# Nanobody design against a DUF1150 domain-containing protein

The target was a DUF1150 domain-containing protein from Pseudomonadota, and the binder was a 121-residue nanobody.

Target sequence: MLNDENTPRFDAEPIVYIRHLGADEVQDLVPANALEGIGRPEDLFIVSSADGQQLAIVEGRDAAFAAARLHDLTPVSVH

Starting design: QVQLVESGGGLVQAGGSLRLSCAASGFTSNILGMYWYRQAPGKEREWVAAIERDDGTTRYADSVKGRFTISRDNAKNTVYLQMNSLKPEDTAVYYCNVMRRFSPRGKIFYWGQGTQVTVSA

A model of the two together, with the target as the first chain:
Amino acid sequence: MLNDENTPRFDAEPIVYIRHLGADEVQDLVPANALEGIGRPEDLFIVSSADGQQLAIVEGRDAAFAAARLHDLTPVSVH
Amino acid sequence: QVQLVESGGGLVQAGGSLRLSCAASGFTSNILGMYWYRQAPGKEREWVAAIERDDGTTRYADSVKGRFTISRDNAKNTVYLQMNSLKPEDTAVYYCNVMRRFSPRGKIFYWGQGTQVTVSA
């Protein structure tokens, strides 16, 4: 319920969006040398700001969420 | 914190040349390389050229290979993009980018504000 105005807005941490990268997106966004250390490029996730700027790529959904939390950001999964 | 400042964009006739510069400042650890991306109106941002930090290996997107040259001046932490034989389809905002190794499986992106390149017929 959105009638309780003092509860949903107390979390002031910046929101980031975490989304899976499709194969075509990896090809256009990630130059080959940026894949170093990546075991499964099909399992890459992009972390983006609320304004849509690309902030990071991370292999694995759980790792991407953990990385956001480590930097005091609030991760939200999107499609 | 890495800060990136691009310069050198502008209006040029087809067949002409421009040289973009990107000065980087800030913390220096774990840099994978420096990159140029571009974004044309109504299109997704795409990488254009890359230069690796450690060995200076250069890479280019097929659409610019043979026409664009990426280079760096390590003493100034500056990367350049020499753009020759420009075409109207090269019109875009050009972004300087630095990638840093965040973890074995993660890379952080740093972006400049971009510089407009417009190529007229």

All structures and outcomes here are computed predictions, untested by experiment. Numbering is sequential along each chain rather than by an antibody scheme, and residues belong to the binder unless marked as the target's.

The starting design lay with CDR3 along a target strand, where R105, K107 and F109 made backbone hydrogen bonds to target E59, I57 and L55. R101 formed a salt bridge with target E36, and framework W111 rested on target Q53. Nearby, L32, Y35, Y37, W47, E52 and M99 covered the short helices and connecting loop from target D28 to A34. Each mutant was built on, and compared with, the best design up to that point, called the working design.

## CDR3 and the target strand

Introducing R101H+F109G was predicted to lower binding sharply. The mutant could not be placed reliably on the target. Glycine removed the ring that had lain against target L29, Q54, L55 and I57, and histidine, shorter and mostly neutral, was a poor substitute in the salt bridge. Either loss could have been responsible.

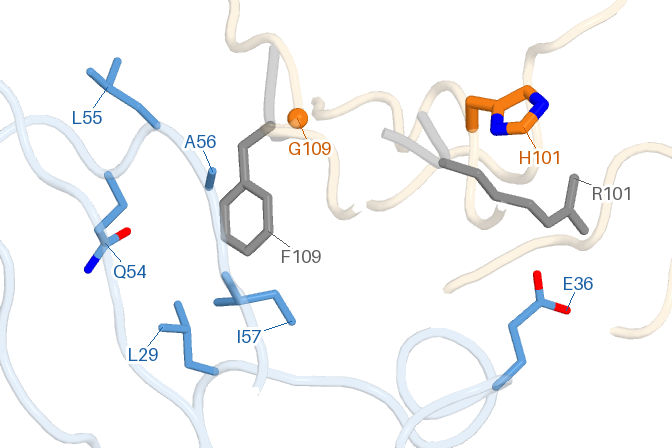
R101H+F109G laid onto the earlier pose near target L29, E36 and Q54–I57, with old side chains gray, new ones orange and target residues blue. Only one of the repeated predictions is pictured each time, with dashes for its possible hydrogen bonds; only those that persist from model to model count as bonds in the text.

R101F appeared highly detrimental to predicted binding. Arginine had paired with target E36, whereas phenylalanine made no lasting contact. This single mutation suggested that the position needed a long side chain with a polar tip.

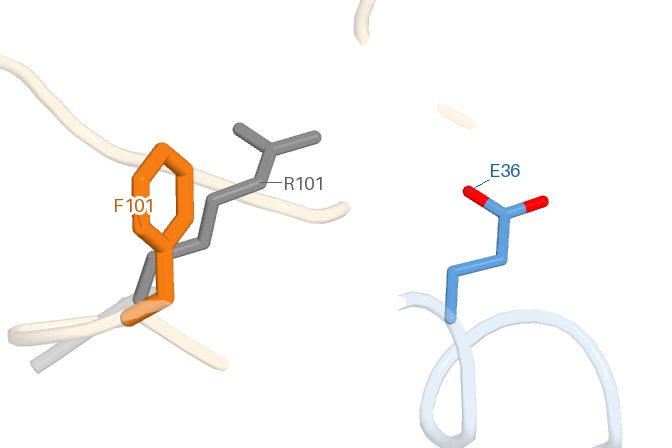
R101F beside target E36.

K107R+F109I seemed to hurt modelled binding badly. No dependable pose emerged, although both substitutions were chemically conservative. K107 had hydrogen-bonded to the backbone of target E36 and leaned on target I57. Arginine's broader tip, or the loss of the flat ring at 109, may have spoiled the fit.

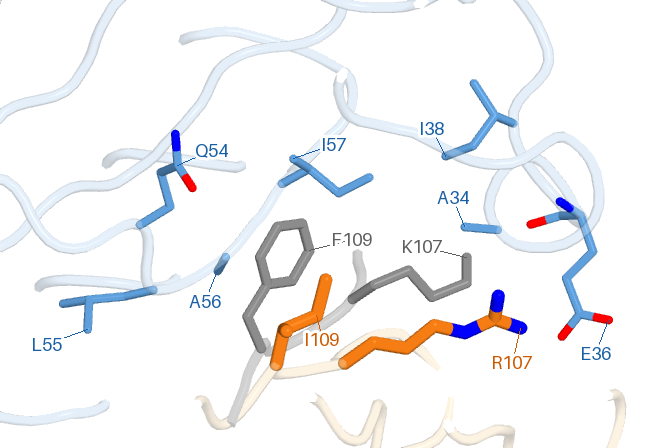
K107R+F109I laid onto the earlier pose near target A34, E36, I38 and Q54–I57.

In the presence of E52D+K107L, predicted binding appeared enhanced, and this became the working design. L107 gave up the hydrogen bond to target E36, kept its backbone pairing and packing with target I57, and added contact with target A34. These nonpolar neighbors plausibly suited leucine better than lysine. In CDR2, D52 met target P31, where glutamate had met target N33.

The pose also shifted: Y35 left target P31 and N33 to hydrogen-bond to the backbone of target L29, and framework R45 reached target Q53. Neither mutation was tested alone, so the credit could not be divided.

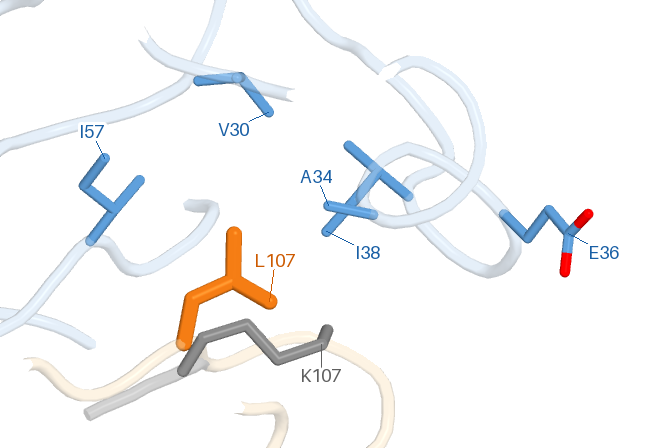
K107L among target V30, A34, E36, I38 and I57.

Introducing L107P+F109N was expected to weaken binding greatly. The model found no convincing arrangement for the complex. Proline lacks the backbone NH used in strand pairing, which probably disrupted the link to target I57, while asparagine replaced the ring covering target Q54–I57 with a small polar group.

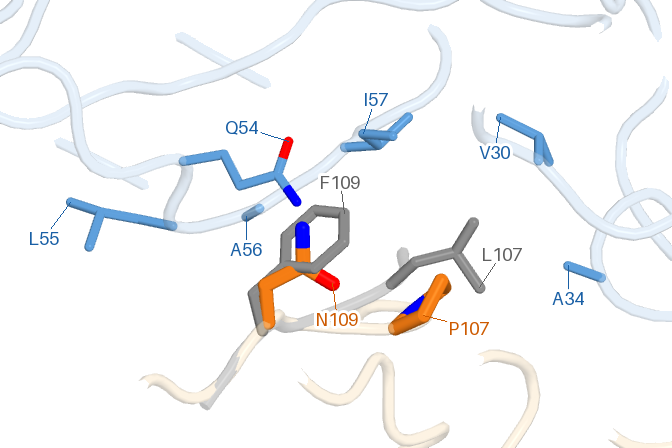
L107P+F109N laid onto the earlier pose near target V30, A34 and Q54–I57.

## The target helices and the CDRs around them

D52T appeared detrimental to computed binding. Threonine still touched target P31, but R59 in CDR2 lost its hydrogen bond to the backbone of target Q27. Aspartate's charge or shape may have helped position the surrounding side chains.

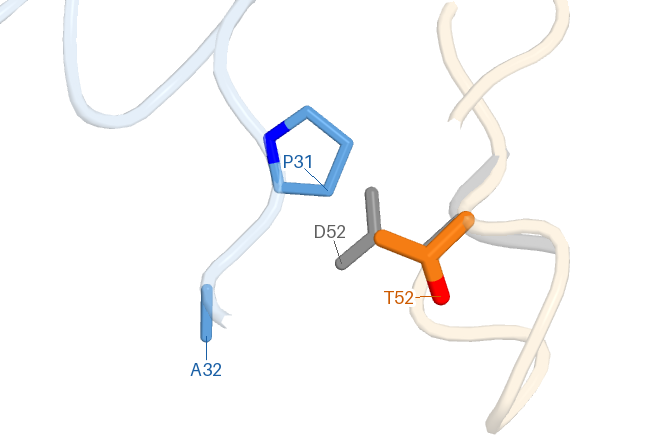
D52T beside target P31 and A32.

D54G+R101N seemed very damaging to predicted binding. In the working design, D54 in CDR2 hydrogen-bonded to target N33, and R101 now bonded to the backbone of target N33 and A34 instead of forming its salt bridge. Neither replacement held a contact, and the pose moved. Asparagine was polar but perhaps too short, though the glycine may also have contributed.

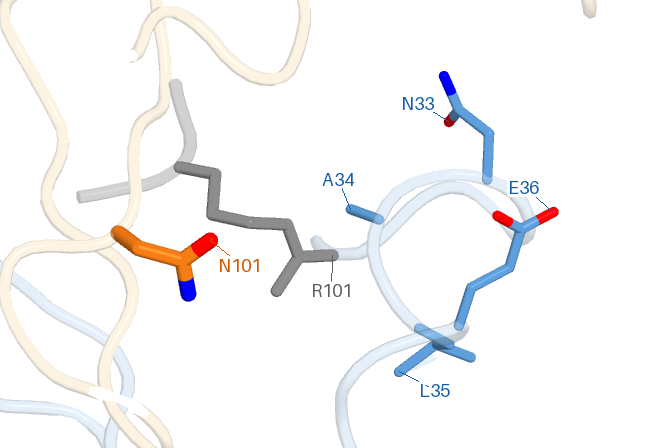
R101N near target N33, A34, L35 and E36.

With L32Y+G33W present, modelled binding appeared greatly diminished. In CDR1, tryptophan packed against target P31, which glycine had only grazed, but tyrosine lost leucine's contact with target A34. Y35 and W47 also stopped packing on target L29, suggesting that the extra bulk displaced neighboring parts of the interface.

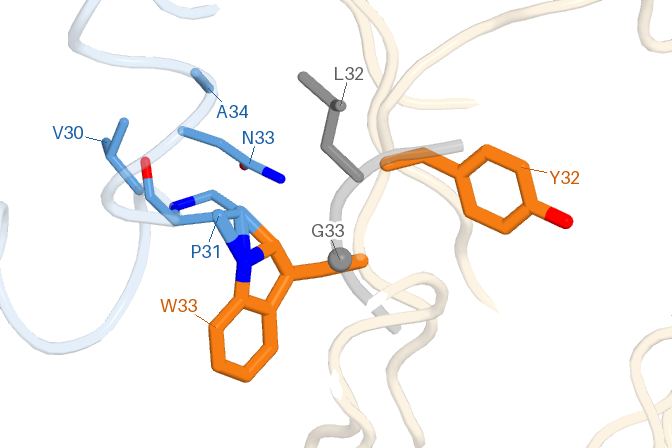
L32Y+G33W near target V30, P31, N33 and A34.

Introducing R59G+R105Q was predicted to reduce binding substantially. Glycine gave up R59's hydrogen bonds to the backbone of target Q27 and D28. Q105 stayed paired with the backbone of target E59 but, being neutral, lost the salt bridge R105 made there. Y35 slid back to target P31 and N33. Both ends of the interface had been loosened, so neither mutation could be singled out.

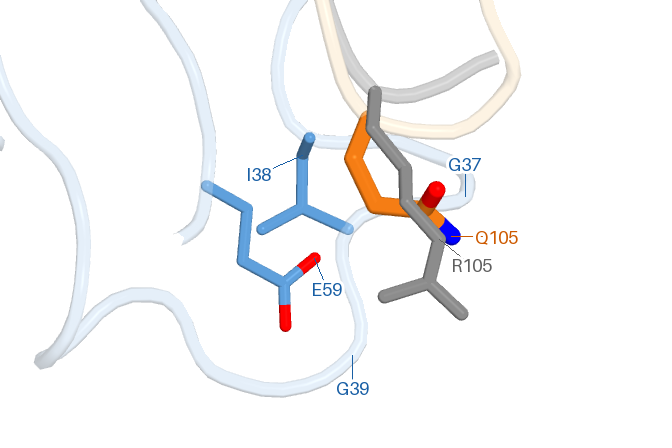
R105Q near target G37, I38, G39 and E59.

L107I appeared unfavorable for predicted binding. Isoleucine kept the backbone bond to target I57 but no longer packed against it or target A34. Further away, W47 and R59 lost their packing on target D28. Since the two side chains are isomers, shape was the likely cause: isoleucine branches closer to the backbone than leucine.

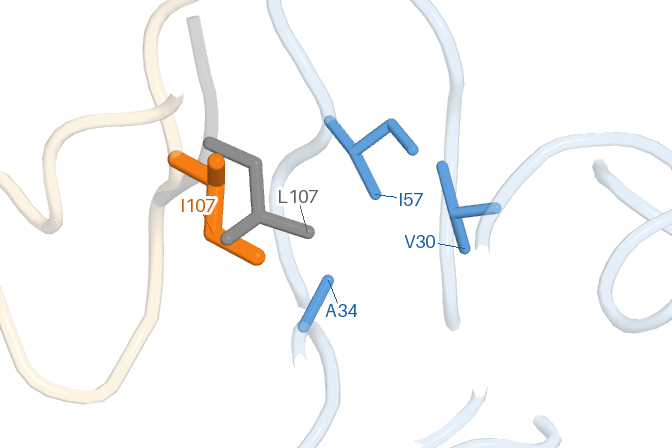
L107I near target V30, A34 and I57.

L32F+G33L seemed to harm computed binding severely. The binder had no well-defined position on the target. As with L32Y+G33W, both residues had grown, suggesting limited room against target P31 and A34, although the two positions were never varied separately.

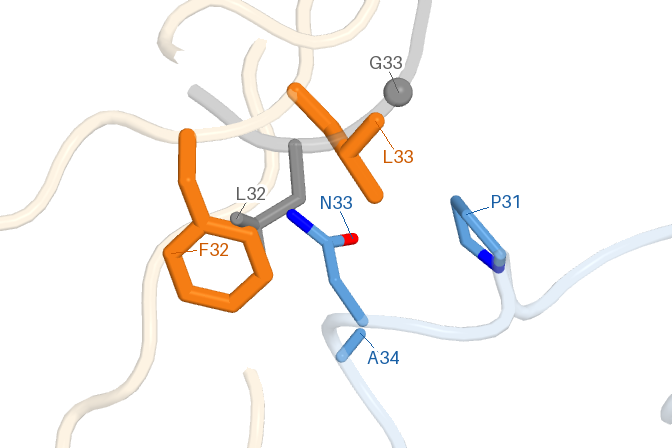
L32F+G33L near target P31, N33 and A34.

## CDR2 and the middle of CDR3

In the presence of D54S+G106L, binding was predicted to be stronger, and this mutant was carried forward as the working design. Serine only brushed target N33, losing aspartate's hydrogen bond. L106 lay loosely along target A56, I57 and V58, where glycine had just skimmed target I57. Leucine may have added nonpolar cover or stiffened CDR3, but such light contacts did not clearly explain the gain.

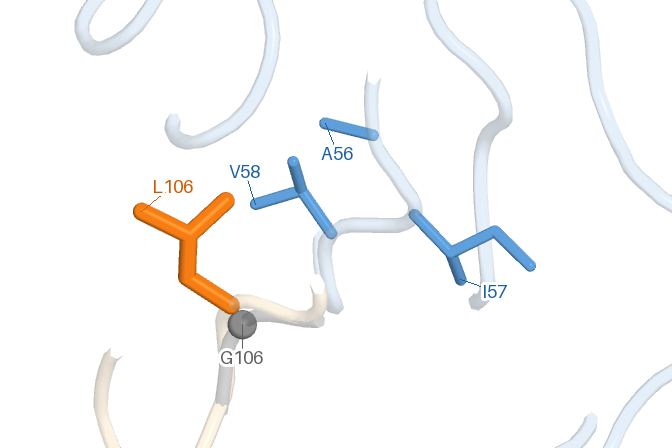
G106L alongside target A56, I57 and V58.

Introducing R101Y+L107D was expected to cut binding drastically. No trustworthy pose was found. Tyrosine replaced the arginine that bonded to the backbone of target A34, and aspartate put a negative charge where leucine had met target I57. Burying a charge there would probably be costly.

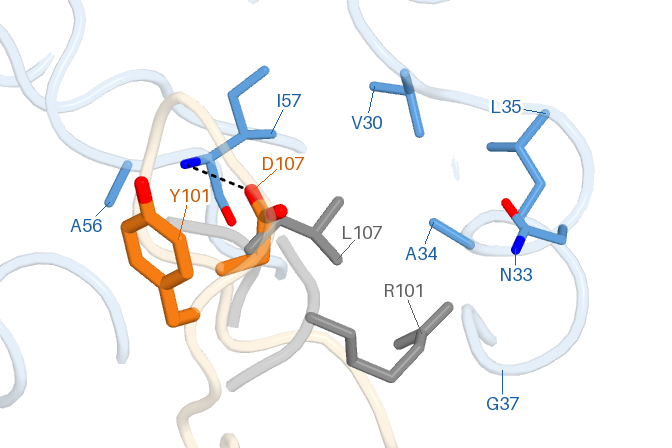
R101Y+L107D near target V30, N33–L35, G37, A56 and I57.

R53Y appeared strongly detrimental to modelled binding. Neither side chain at this CDR2 position made a consistent target contact, yet W47 came off target D28 and L29, and Y37 off target Q54. Direct contacts offered no explanation, and an effect on the loop's shape was only a possibility.

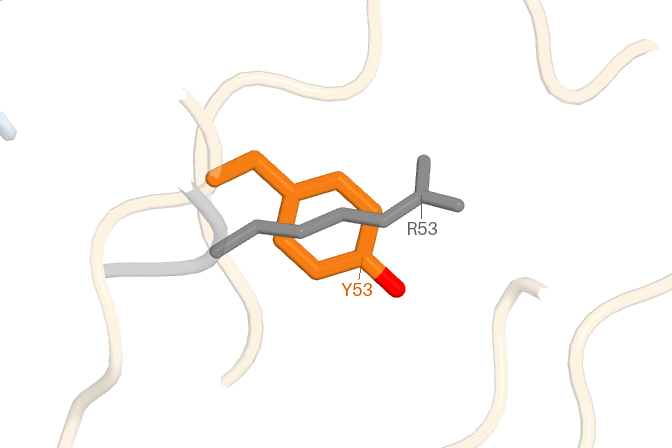
R53Y, with no target residue close enough to be drawn.

R59S+L107W seemed to impair predicted binding heavily. Tryptophan kept the strand pairing and extended the packing from target I57 to target A34, I38, L44 and V58. However, R101 stopped packing on target A34, and N97 lost its hydrogen bond to target Q54. Serine bonded to the backbone of target D28 but lacked arginine's contacts with target Q27. The broader packing at 107 did not bring a better design, though either mutation could have caused the drop.

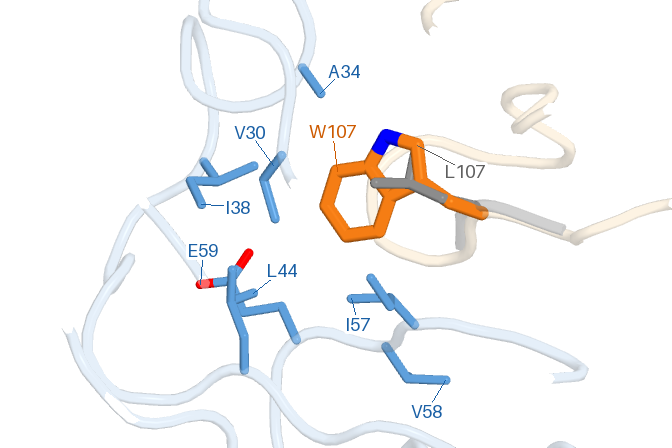
L107W among target V30, A34, I38, L44 and I57–E59.

With R59N+L107V present, computed binding appeared much diminished. Asparagine lost hold of target Q27 and D28, while valine, like isoleucine, retained only the backbone bond to target I57. Y35 again left target L29 for target P31 and N33. Both shorter side chains probably lacked the necessary reach.

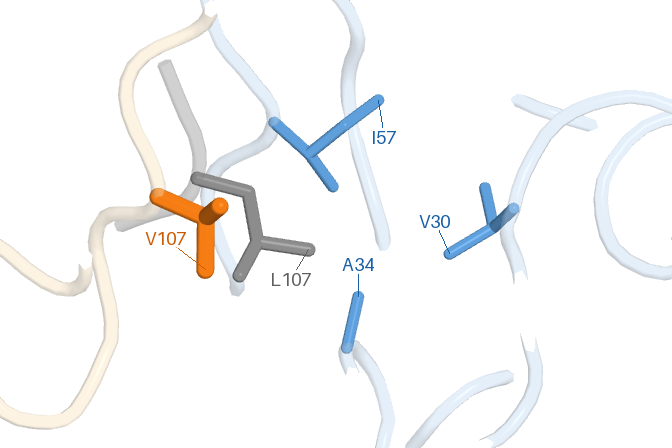
R59N+L107V, shown at position 107 with target V30, A34 and I57.

## The base of CDR3

Introducing N97G was predicted to raise binding, and it was kept in the working design. Glycine removed asparagine's hydrogen bond to target Q54, and W111 also stopped packing on that residue. The contacts therefore did not account for the improvement, although a smaller residue may have relieved crowding.

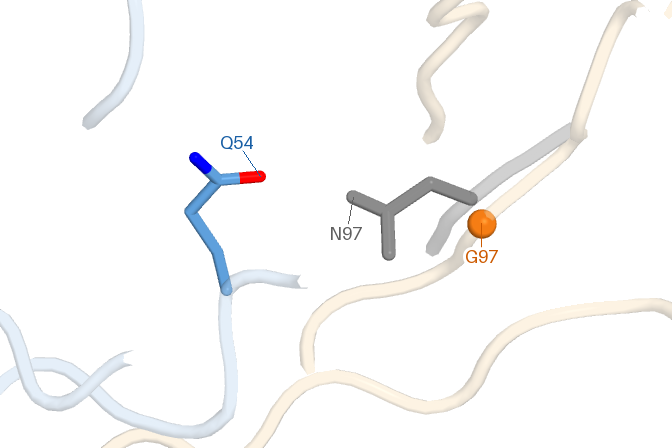
N97G beside target Q54.

## The complex as a whole

The best design overall carried E52D+D54S+N97G+G106L+K107L. It was predicted to bind far better than the starting design, and its interface was modelled with confidence.

Final design: QVQLVESGGGLVQAGGSLRLSCAASGFTSNILGMYWYRQAPGKEREWVAAIDRSDGTTRYADSVKGRFTISRDNAKNTVYLQMNSLKPEDTAVYYCGVMRRFSPRLLIFYWGQGTQVTVSA

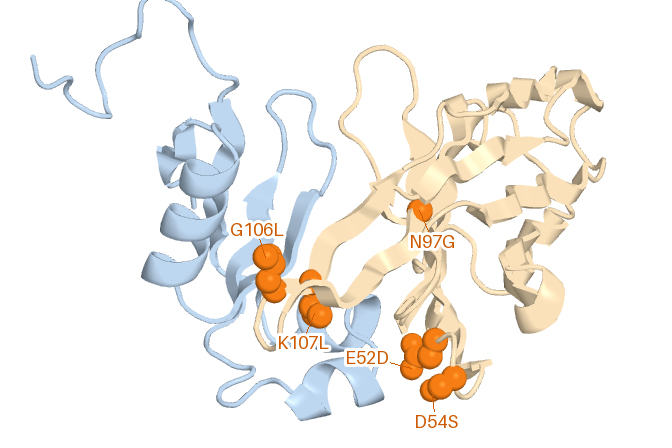
The whole final complex, with the target pale blue, the binder pale orange and side chains that differ from the start as orange spheres.

## What the target wants from a binder

The predictions favored a CDR3 that paired with the target strand through the backbones of 105, 107 and 109. Leucine was the preferred residue at 107, packing between target A34 and I57. Phenylalanine at 109 covered target Q54–I57, although it was only ever replaced alongside another mutation.

They also favored arginine at 101 and 59, long enough to donate hydrogen bonds to the backbone of target A34 and Q27. Every mutant lacking either one fared far worse, with direct evidence from a single mutation only at 101. Around target D28–A34, the preferred arrangement had L32, D52 and M99 packing closely, with aromatic Y35 and W47 on target L29. Y37, R45 and W111 held target Q53 and Q54. Glycine was favored at 97, and S54 with L106 as a pair.

The predictions argued against enlarging 32 and 33 together, shortening 59, or placing an aromatic residue at 53 or 101. Isoleucine at 107 was disfavored, as were the combinations that put proline, aspartate, valine or tryptophan there. Extra contacts alone were a poor guide to predicted binding, and side-chain shape and reach appeared to matter more.